The starting design was a 65-residue minibinder that laid a β-sheet across the C-terminal domain-containing flagellar P-ring formation protein FlgA of Leptospira interrogans.

Target sequence: MHIDWTIKDSKHEKVLSTFRIFSKGRDFIPEAVVRSVSKILASIPPSGSVLKVKDEDLIVNVGALDGLKKGSKIQIYNSSGKSGEATIEEIDYFLSRAVPDNGINGLKTISEGDRIFWKR

Starting binder sequence: EFTLESGARVRPSWERVDDERVLVLDVRSRNRRVRLVAMLDPDGRRARFVVIDGDFRTEFELVFN

Predicted starting complex, target first:
Amino acid sequence: MHIDWTIKDSKHEKVLSTFRIFSKGRDFIPEAVVRSVSKILASIPPSGSVLKVKDEDLIVNVGALDGLKKGSKIQIYNSSGKSGEATIEEIDYFLSRAVPDNGINGLKTISEGDRIFWKR
Amino acid sequence: EFTLESGARVRPSWERVDDERVLVLDVRSRNRRVRLVAMLDPDGRRARFVVIDGDFRTEFELVFN
Repeated sequence: MHIDWTIKDSKHEKVLSTFRIFSKGRDFIPEAVVRSVSKILASIPPSGSVLKVKDEDLIVNVGALDGLKKGSKIQIYNSSGKSGEATIEEIDYFLSRAVPDNGINGLKTISEGDRIFWKR
Repeated sequence: EFTLESGARVRPSWERVDDERVLVLDVRSRNRRVRLVAMLDPDGRRARFVVIDGDFRTEFELVFN
């Protein structure tokens, strides 16, 4: 017996993906969840963290392997809300350097550990 | 525990909440730690799950045809 599965974004009522699972038992739902993990992770926004805040820029723990490019704009958040925006100026495989859009004043609201998000 | 093609490590576990089994998946990678919590509907036709990424929550549904 095979079962067709649909992944929906509940907020927007949007179908993100479909896939088929072959199952011989009753516990096909846990298997469906496990098999969908990669697809689910691809559906959420890419994210990372601020590793270090320097005098004029900041270092983030994401780079070219995570899909960032020079010029990518990142959004920065802490537990209280948005703490800043920055633009990627130098990129390495696992790390990158970003410059706040508001210059040095933009660094005042950004801390190590703040979460960053960007569009593909 | 198993590893995705991306290199992310996934550790599944079962938890009980109010007589229901909840499947929890801890996903770890170099720059990300995400928890997926799957709550199964009693009728077996859908599962709701929440993806927890730090302070952010995203809900998805799995519906079988």

The sheet's hydrophobic face covered the target helix bearing Ile29, Val33 and Ile40. The binder's sixth strand and terminal residue paired with the target backbone at Lys8, Thr6 and Asp4, while binder Arg30 and Asp53 formed salt bridges with target Asp66 and Arg115, respectively. All structures and outcomes here were computed rather than measured, and real binding may differ. Each candidate was compared with its parent, the best design so far.

The first candidate combined V34F, F56Y, F60N and F64L. Val34 had touched target Leu41, while the three phenylalanines had met target residues including Phe117, Ile40 and Trp5, respectively. Predicted affinity was lower, and no reliable binding pose emerged. Placing polar asparagine in the hydrophobic site of binder Phe60 was one plausible cause.

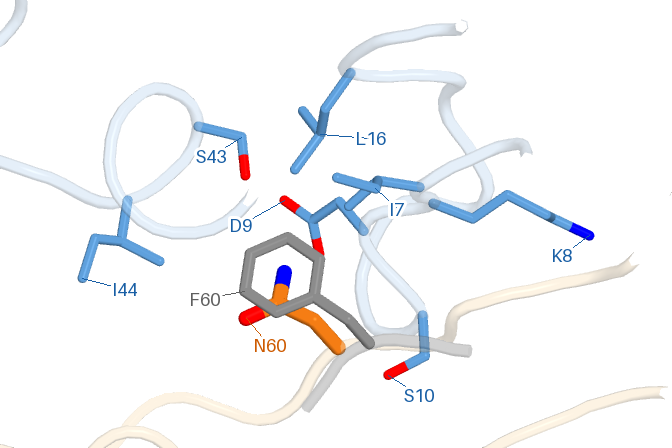
F60N near target Ile7, Leu16 and Ile44, with the old side chain gray, the new one orange and target residues blue. Here and below, any dashes link polar atoms that lie close in one sampled model; some don't hold up in repeat predictions, and the text doesn't count them.

F64A alone shortened a sixth-strand residue that had rested against target Ile3, Trp5 and Phe28. Predicted affinity was higher, and this candidate became the parent. Alanine still touched Trp5, and binder Ala47 now reached target Ile29. The ring was apparently dispensable, and removing it may have let the sheet settle more comfortably.

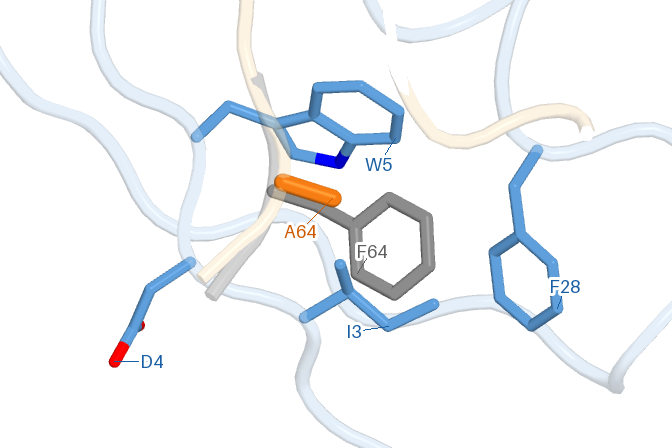
F64A beside target Ile3, Trp5 and Phe28.

Next came R32Q, V34K, F49W and F56I. Arg32 had hydrogen-bonded to target Pro45 and Ser47, and the other three had covered target Leu41, Val33, Ip40 and Phe117. The combination gave lower predicted affinity and could not be placed with confidence. A charge beside Leu41 or extra bulk against the helix could have contributed.

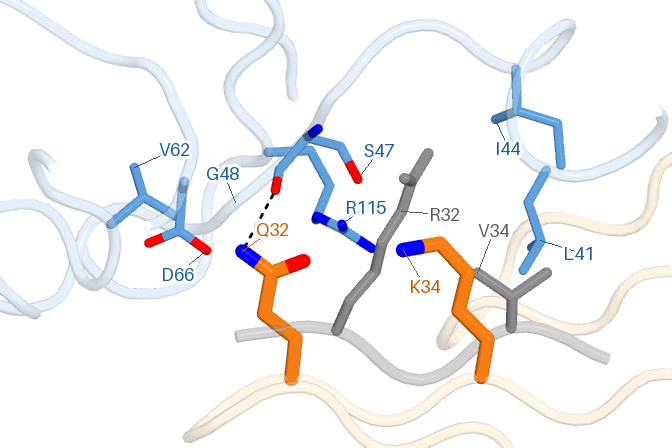
R32Q and V34K near target Leu41, Ile44 and Ser47.

R32K and V34W changed the same fourth-strand pair, which faced the target from Leu41 to Ser47. Again, predicted affinity was lower. Tryptophan still touched Leu41, and lysine kept the Ser47 bond but lost the one to the Pro45 backbone and lay near target Arg115. Charge repulsion or crowding by tryptophan may have been responsible.

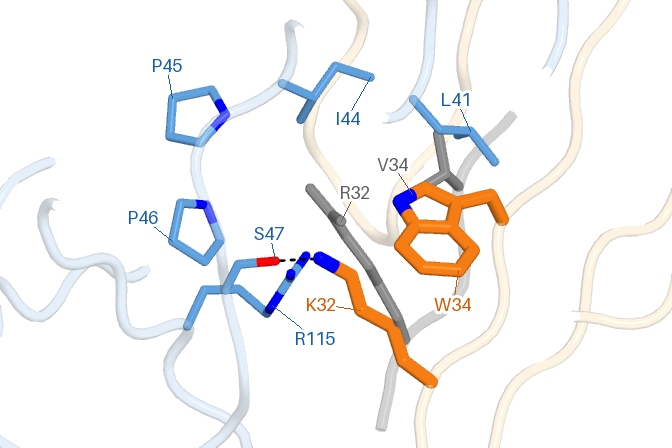
R32K and V34W with target Leu41, Pro45, Ser47 and Arg115.

F56D and F60N replaced two sixth-strand rings, the first lying on target Tyr77 and Phe117, the second among target Leu16, Ile40, Ser43 and Ile44. Predicted affinity was far lower, with no dependable pose. Short polar side chains probably could not cover these largely hydrophobic patches.

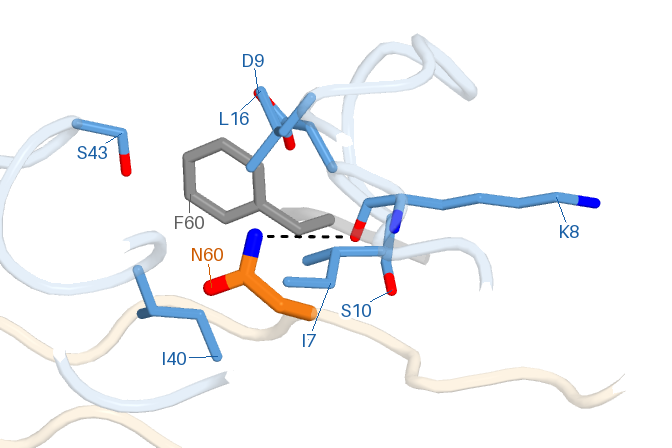
F60N among target Ile7, Leu16 and Ile40.

F49L and F56L exchanged a ring on target Val33 and Ile40, and another on target Tyr77 and Phe117, for leucines. With higher predicted affinity, the pair was carried forward. Binder Leu49 retained Val33, while Leu56 touched target Pro45 and Phe117. Both sites seemed to accept a smaller hydrophobic group, although neither substitution was tested alone.

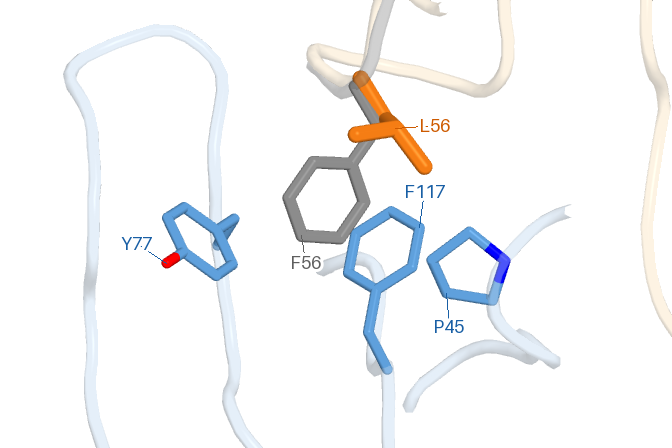
F56L with target Pro45, Tyr77 and Phe117.

In the next candidate, L36F altered a contact with target Ile40, and L62S a residue nestled among target Trp5, Phe19, Ala32 and Val33. The result was much lower predicted affinity and an uncertain pose. Serine probably left a hydrophobic hollow unfilled, though the added phenylalanine might also have crowded the helix.

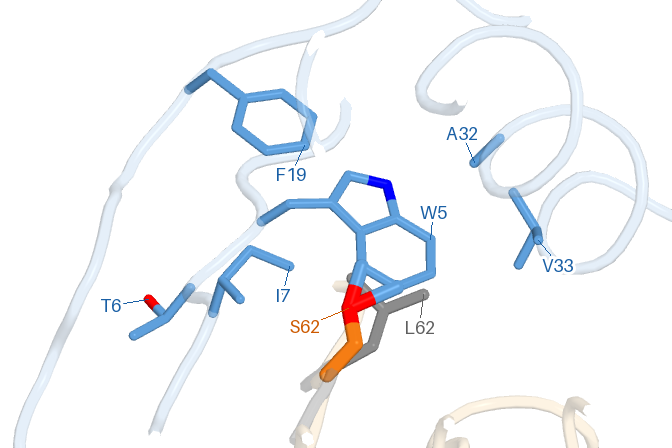
L62S among target Trp5, Phe19, Ala32 and Val33.

R45Y, L49I, E61S and V63A were made together. Arg45 had grazed target Trp5 and Ile29, Leu49 had touched target Val33, and Glu61 and Val63 had paired with the target strand. Predicted affinity came out higher, and all four were kept. The strand pairing survived, as backbone bonds often can when side chains change. Binder Ser61 added a backbone hydrogen bond to target Ser10, Ile49 reached target Ile40, and Tyr45 brushed target Phe28. Binder Arg21 also gained a salt bridge to target Asp27, so several additions may have shared the benefit.

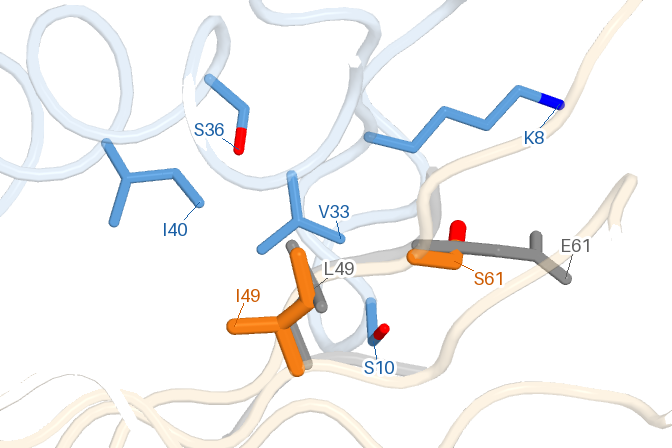
E61S and L49I with target Lys8, Ser10, Val33 and Ile40.

Another candidate carried F2S, L23F, D53P and F60L. Phe2 and Leu23 had lain on the target helix, Asp53 had bonded to target Ser47 and Arg115, and Phe60 had contacted target Ile7, Leu16 and Ile40. Its predicted affinity was far lower, and its placement was unresolved. Proline removed the charge needed for the salt bridge and may have distorted the fifth strand, but the other substitutions could also have mattered.

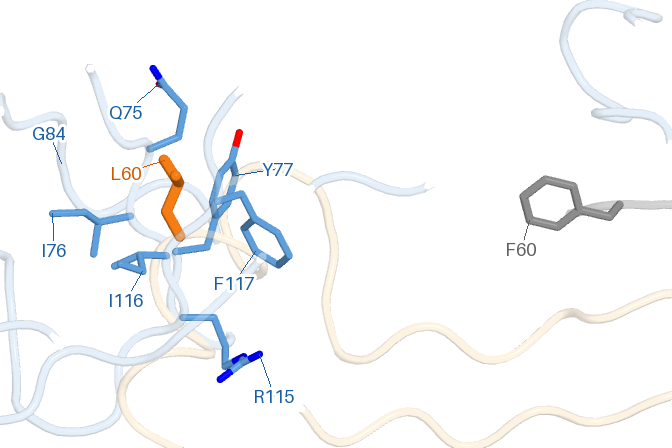
F60L, overlaid on the parent's pose, with target Tyr77, Arg115 and Phe117.

R30Y and R32L replaced arginines that had hydrogen-bonded to the target backbone at Asn61 and Pro45, with Arg30 also forming the salt bridge to target Asp66. Predicted affinity was lower than the parent's. Tyrosine hydrogen-bonded to Asp66 and stayed on target Phe94, whereas leucine only skimmed target Ser47. Losing the charge pair and both backbone bonds was a likely cost.

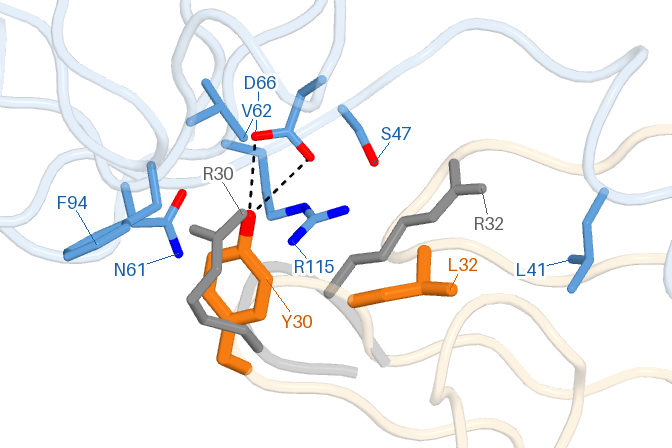
R30Y and R32L near target Ser47, Asn61, Asp66 and Phe94.

N31Q lengthened a loop residue that had bonded to the backbone of target Ser47 and touched target Val62, while R46F changed one that scarcely reached target Ile29. Predicted affinity was far lower, and no trustworthy pose was found. The loop may have needed asparagine's shorter reach, but the contacts did not explain so large an effect.

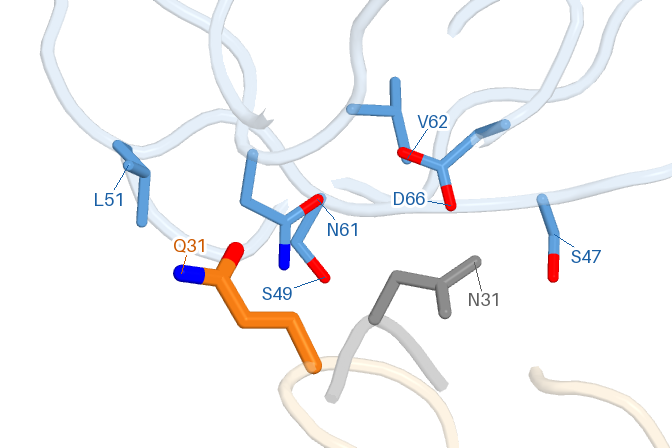
N31Q, overlaid on the parent's pose, with target Ser47, Asn61 and Val62.

N31K changed that loop residue again, alongside E59Q at a position paired with the backbone of target Ser10. This candidate had lower predicted affinity. Glutamine preserved the Ser10 contacts, but lysine bonded to target Asn61 instead of Ser47, and binder Arg30 lost its salt bridge. A disturbed polar network around the loop seemed the likelier cause.

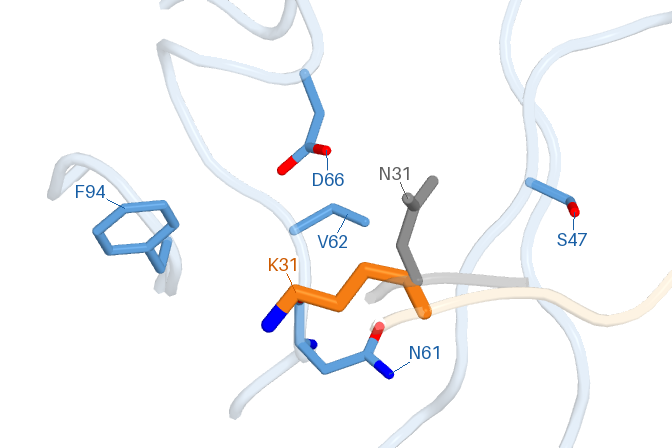
N31K with target Ser47, Asn61, Val62 and Asp66.

I49K and E59N altered the residue covering target Val33 and Ile40 and the one paired with target Ser10. Far lower predicted affinity followed, without a credible pose. Burying lysine's charge against the hydrophobic helix was the probable penalty, though asparagine's weak preference for strands may have added to it.

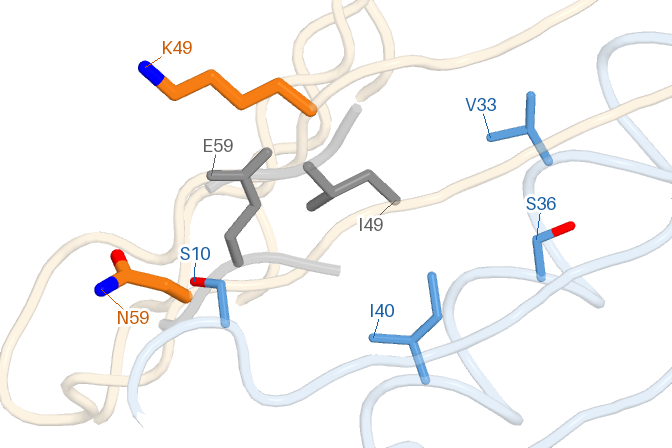
E59N and I49K with target Ser10, Val33 and Ile40.

R30Y was then paired with G44I, changing the partner of target Asp66 and a loop glycine that lightly touched target Trp5 and Ile29. Predicted affinity was lower. Tyrosine again offered a hydrogen bond in place of the salt bridge, isoleucine found no lasting contact, and binder Arg21 lost its bridge to target Asp27. Both Tyr30 candidates were consistent with a preference for arginine, although neither isolated it.

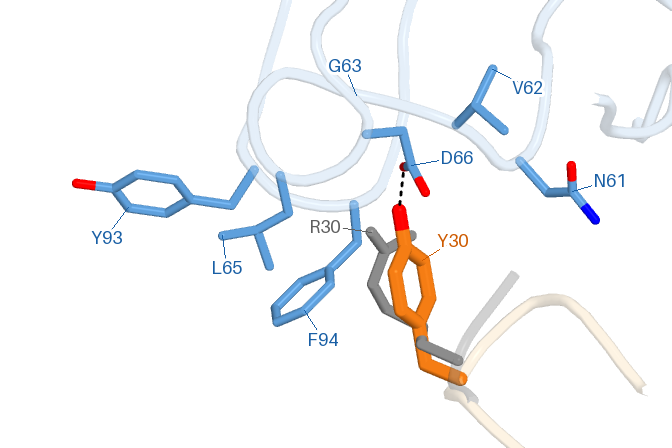
R30Y beside target Asn61, Asp66 and Phe94.

L25F enlarged a third-strand residue that had only just reached target Val33 and Val37. On its own, it gave lower predicted affinity. The ring contacted target Val33, Val34 and Val37, but binder Leu23, Val34 and Asp53 lost contacts with target Pro30, Leu41 and Ser47, respectively. The added bulk may have improved local packing at the expense of the wider fit.

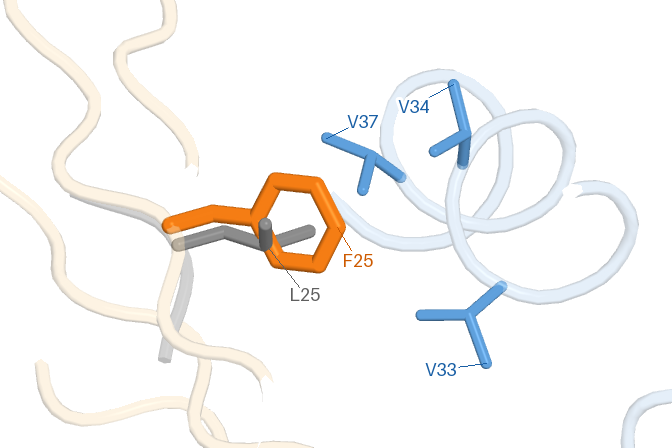
L25F against target Val33, Val34 and Val37.

S29E and M39R changed two strand residues that had no persistent contact with the target. Predicted affinity was higher, and both were retained. Binder Glu29 only grazed target Leu41 and Arg39 made no steady contact, while binder Arg32 and Leu62 gained contacts with target Ile44 and Ile7. The effect may have been indirect, since the new side chains' contacts did not account for it.

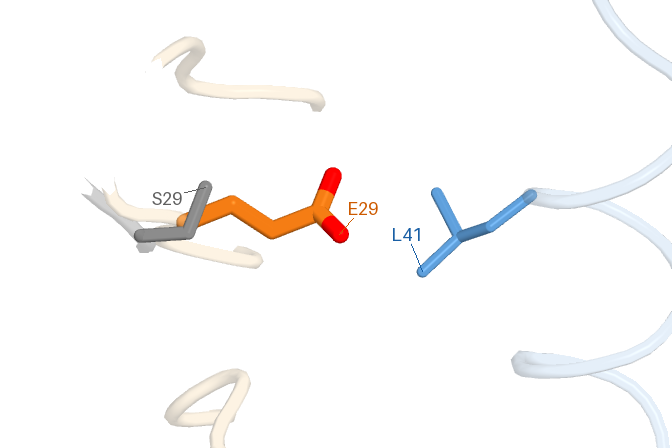
S29E near target Leu41.

This candidate was the best overall, with far higher predicted affinity than the starting design and a confidently modelled interface. It carried S29E, M39R, R45Y, F49I, F56L, E61S, V63A and F64A.

Final binder sequence: EFTLESGARVRPSWERVDDERVLVLDVRERNRRVRLVARLDPDGYRARIVVIDGDLRTEFSLAAN

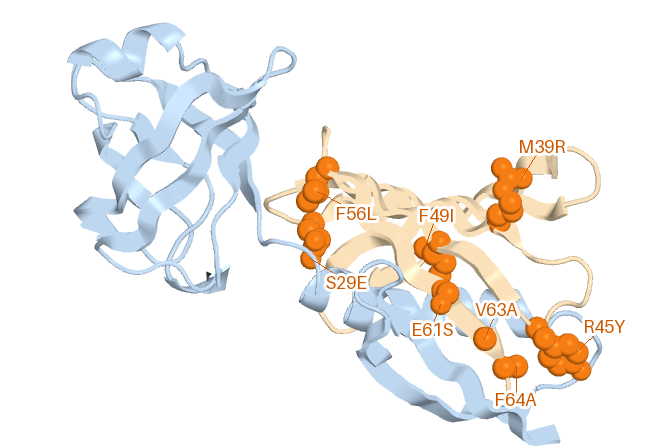
The final complex, with the target pale blue, the binder pale orange and side chains that differ from the start as orange spheres.

Overall, the predictions favored a binder that paired residues 59, 61, 63 and 65 with the target backbone from Ser10 to Asp4 and covered the neighboring helix with hydrophobic side chains. Binder Phe60 and Leu62 filled the space between strand and helix, while isoleucine at 49, leucine at 56 and alanine at 64 sufficed in place of rings. At the polar edge, the predictions favored keeping binder Arg30 and Asp53 opposite target Asp66 and Arg115, with binder Asn31 and Arg32 bonding to the target backbone. They disfavored phenylalanine at binder position 25 and, on evidence from combined substitutions only, polar or charged side chains at 49, 56, 60 and 62.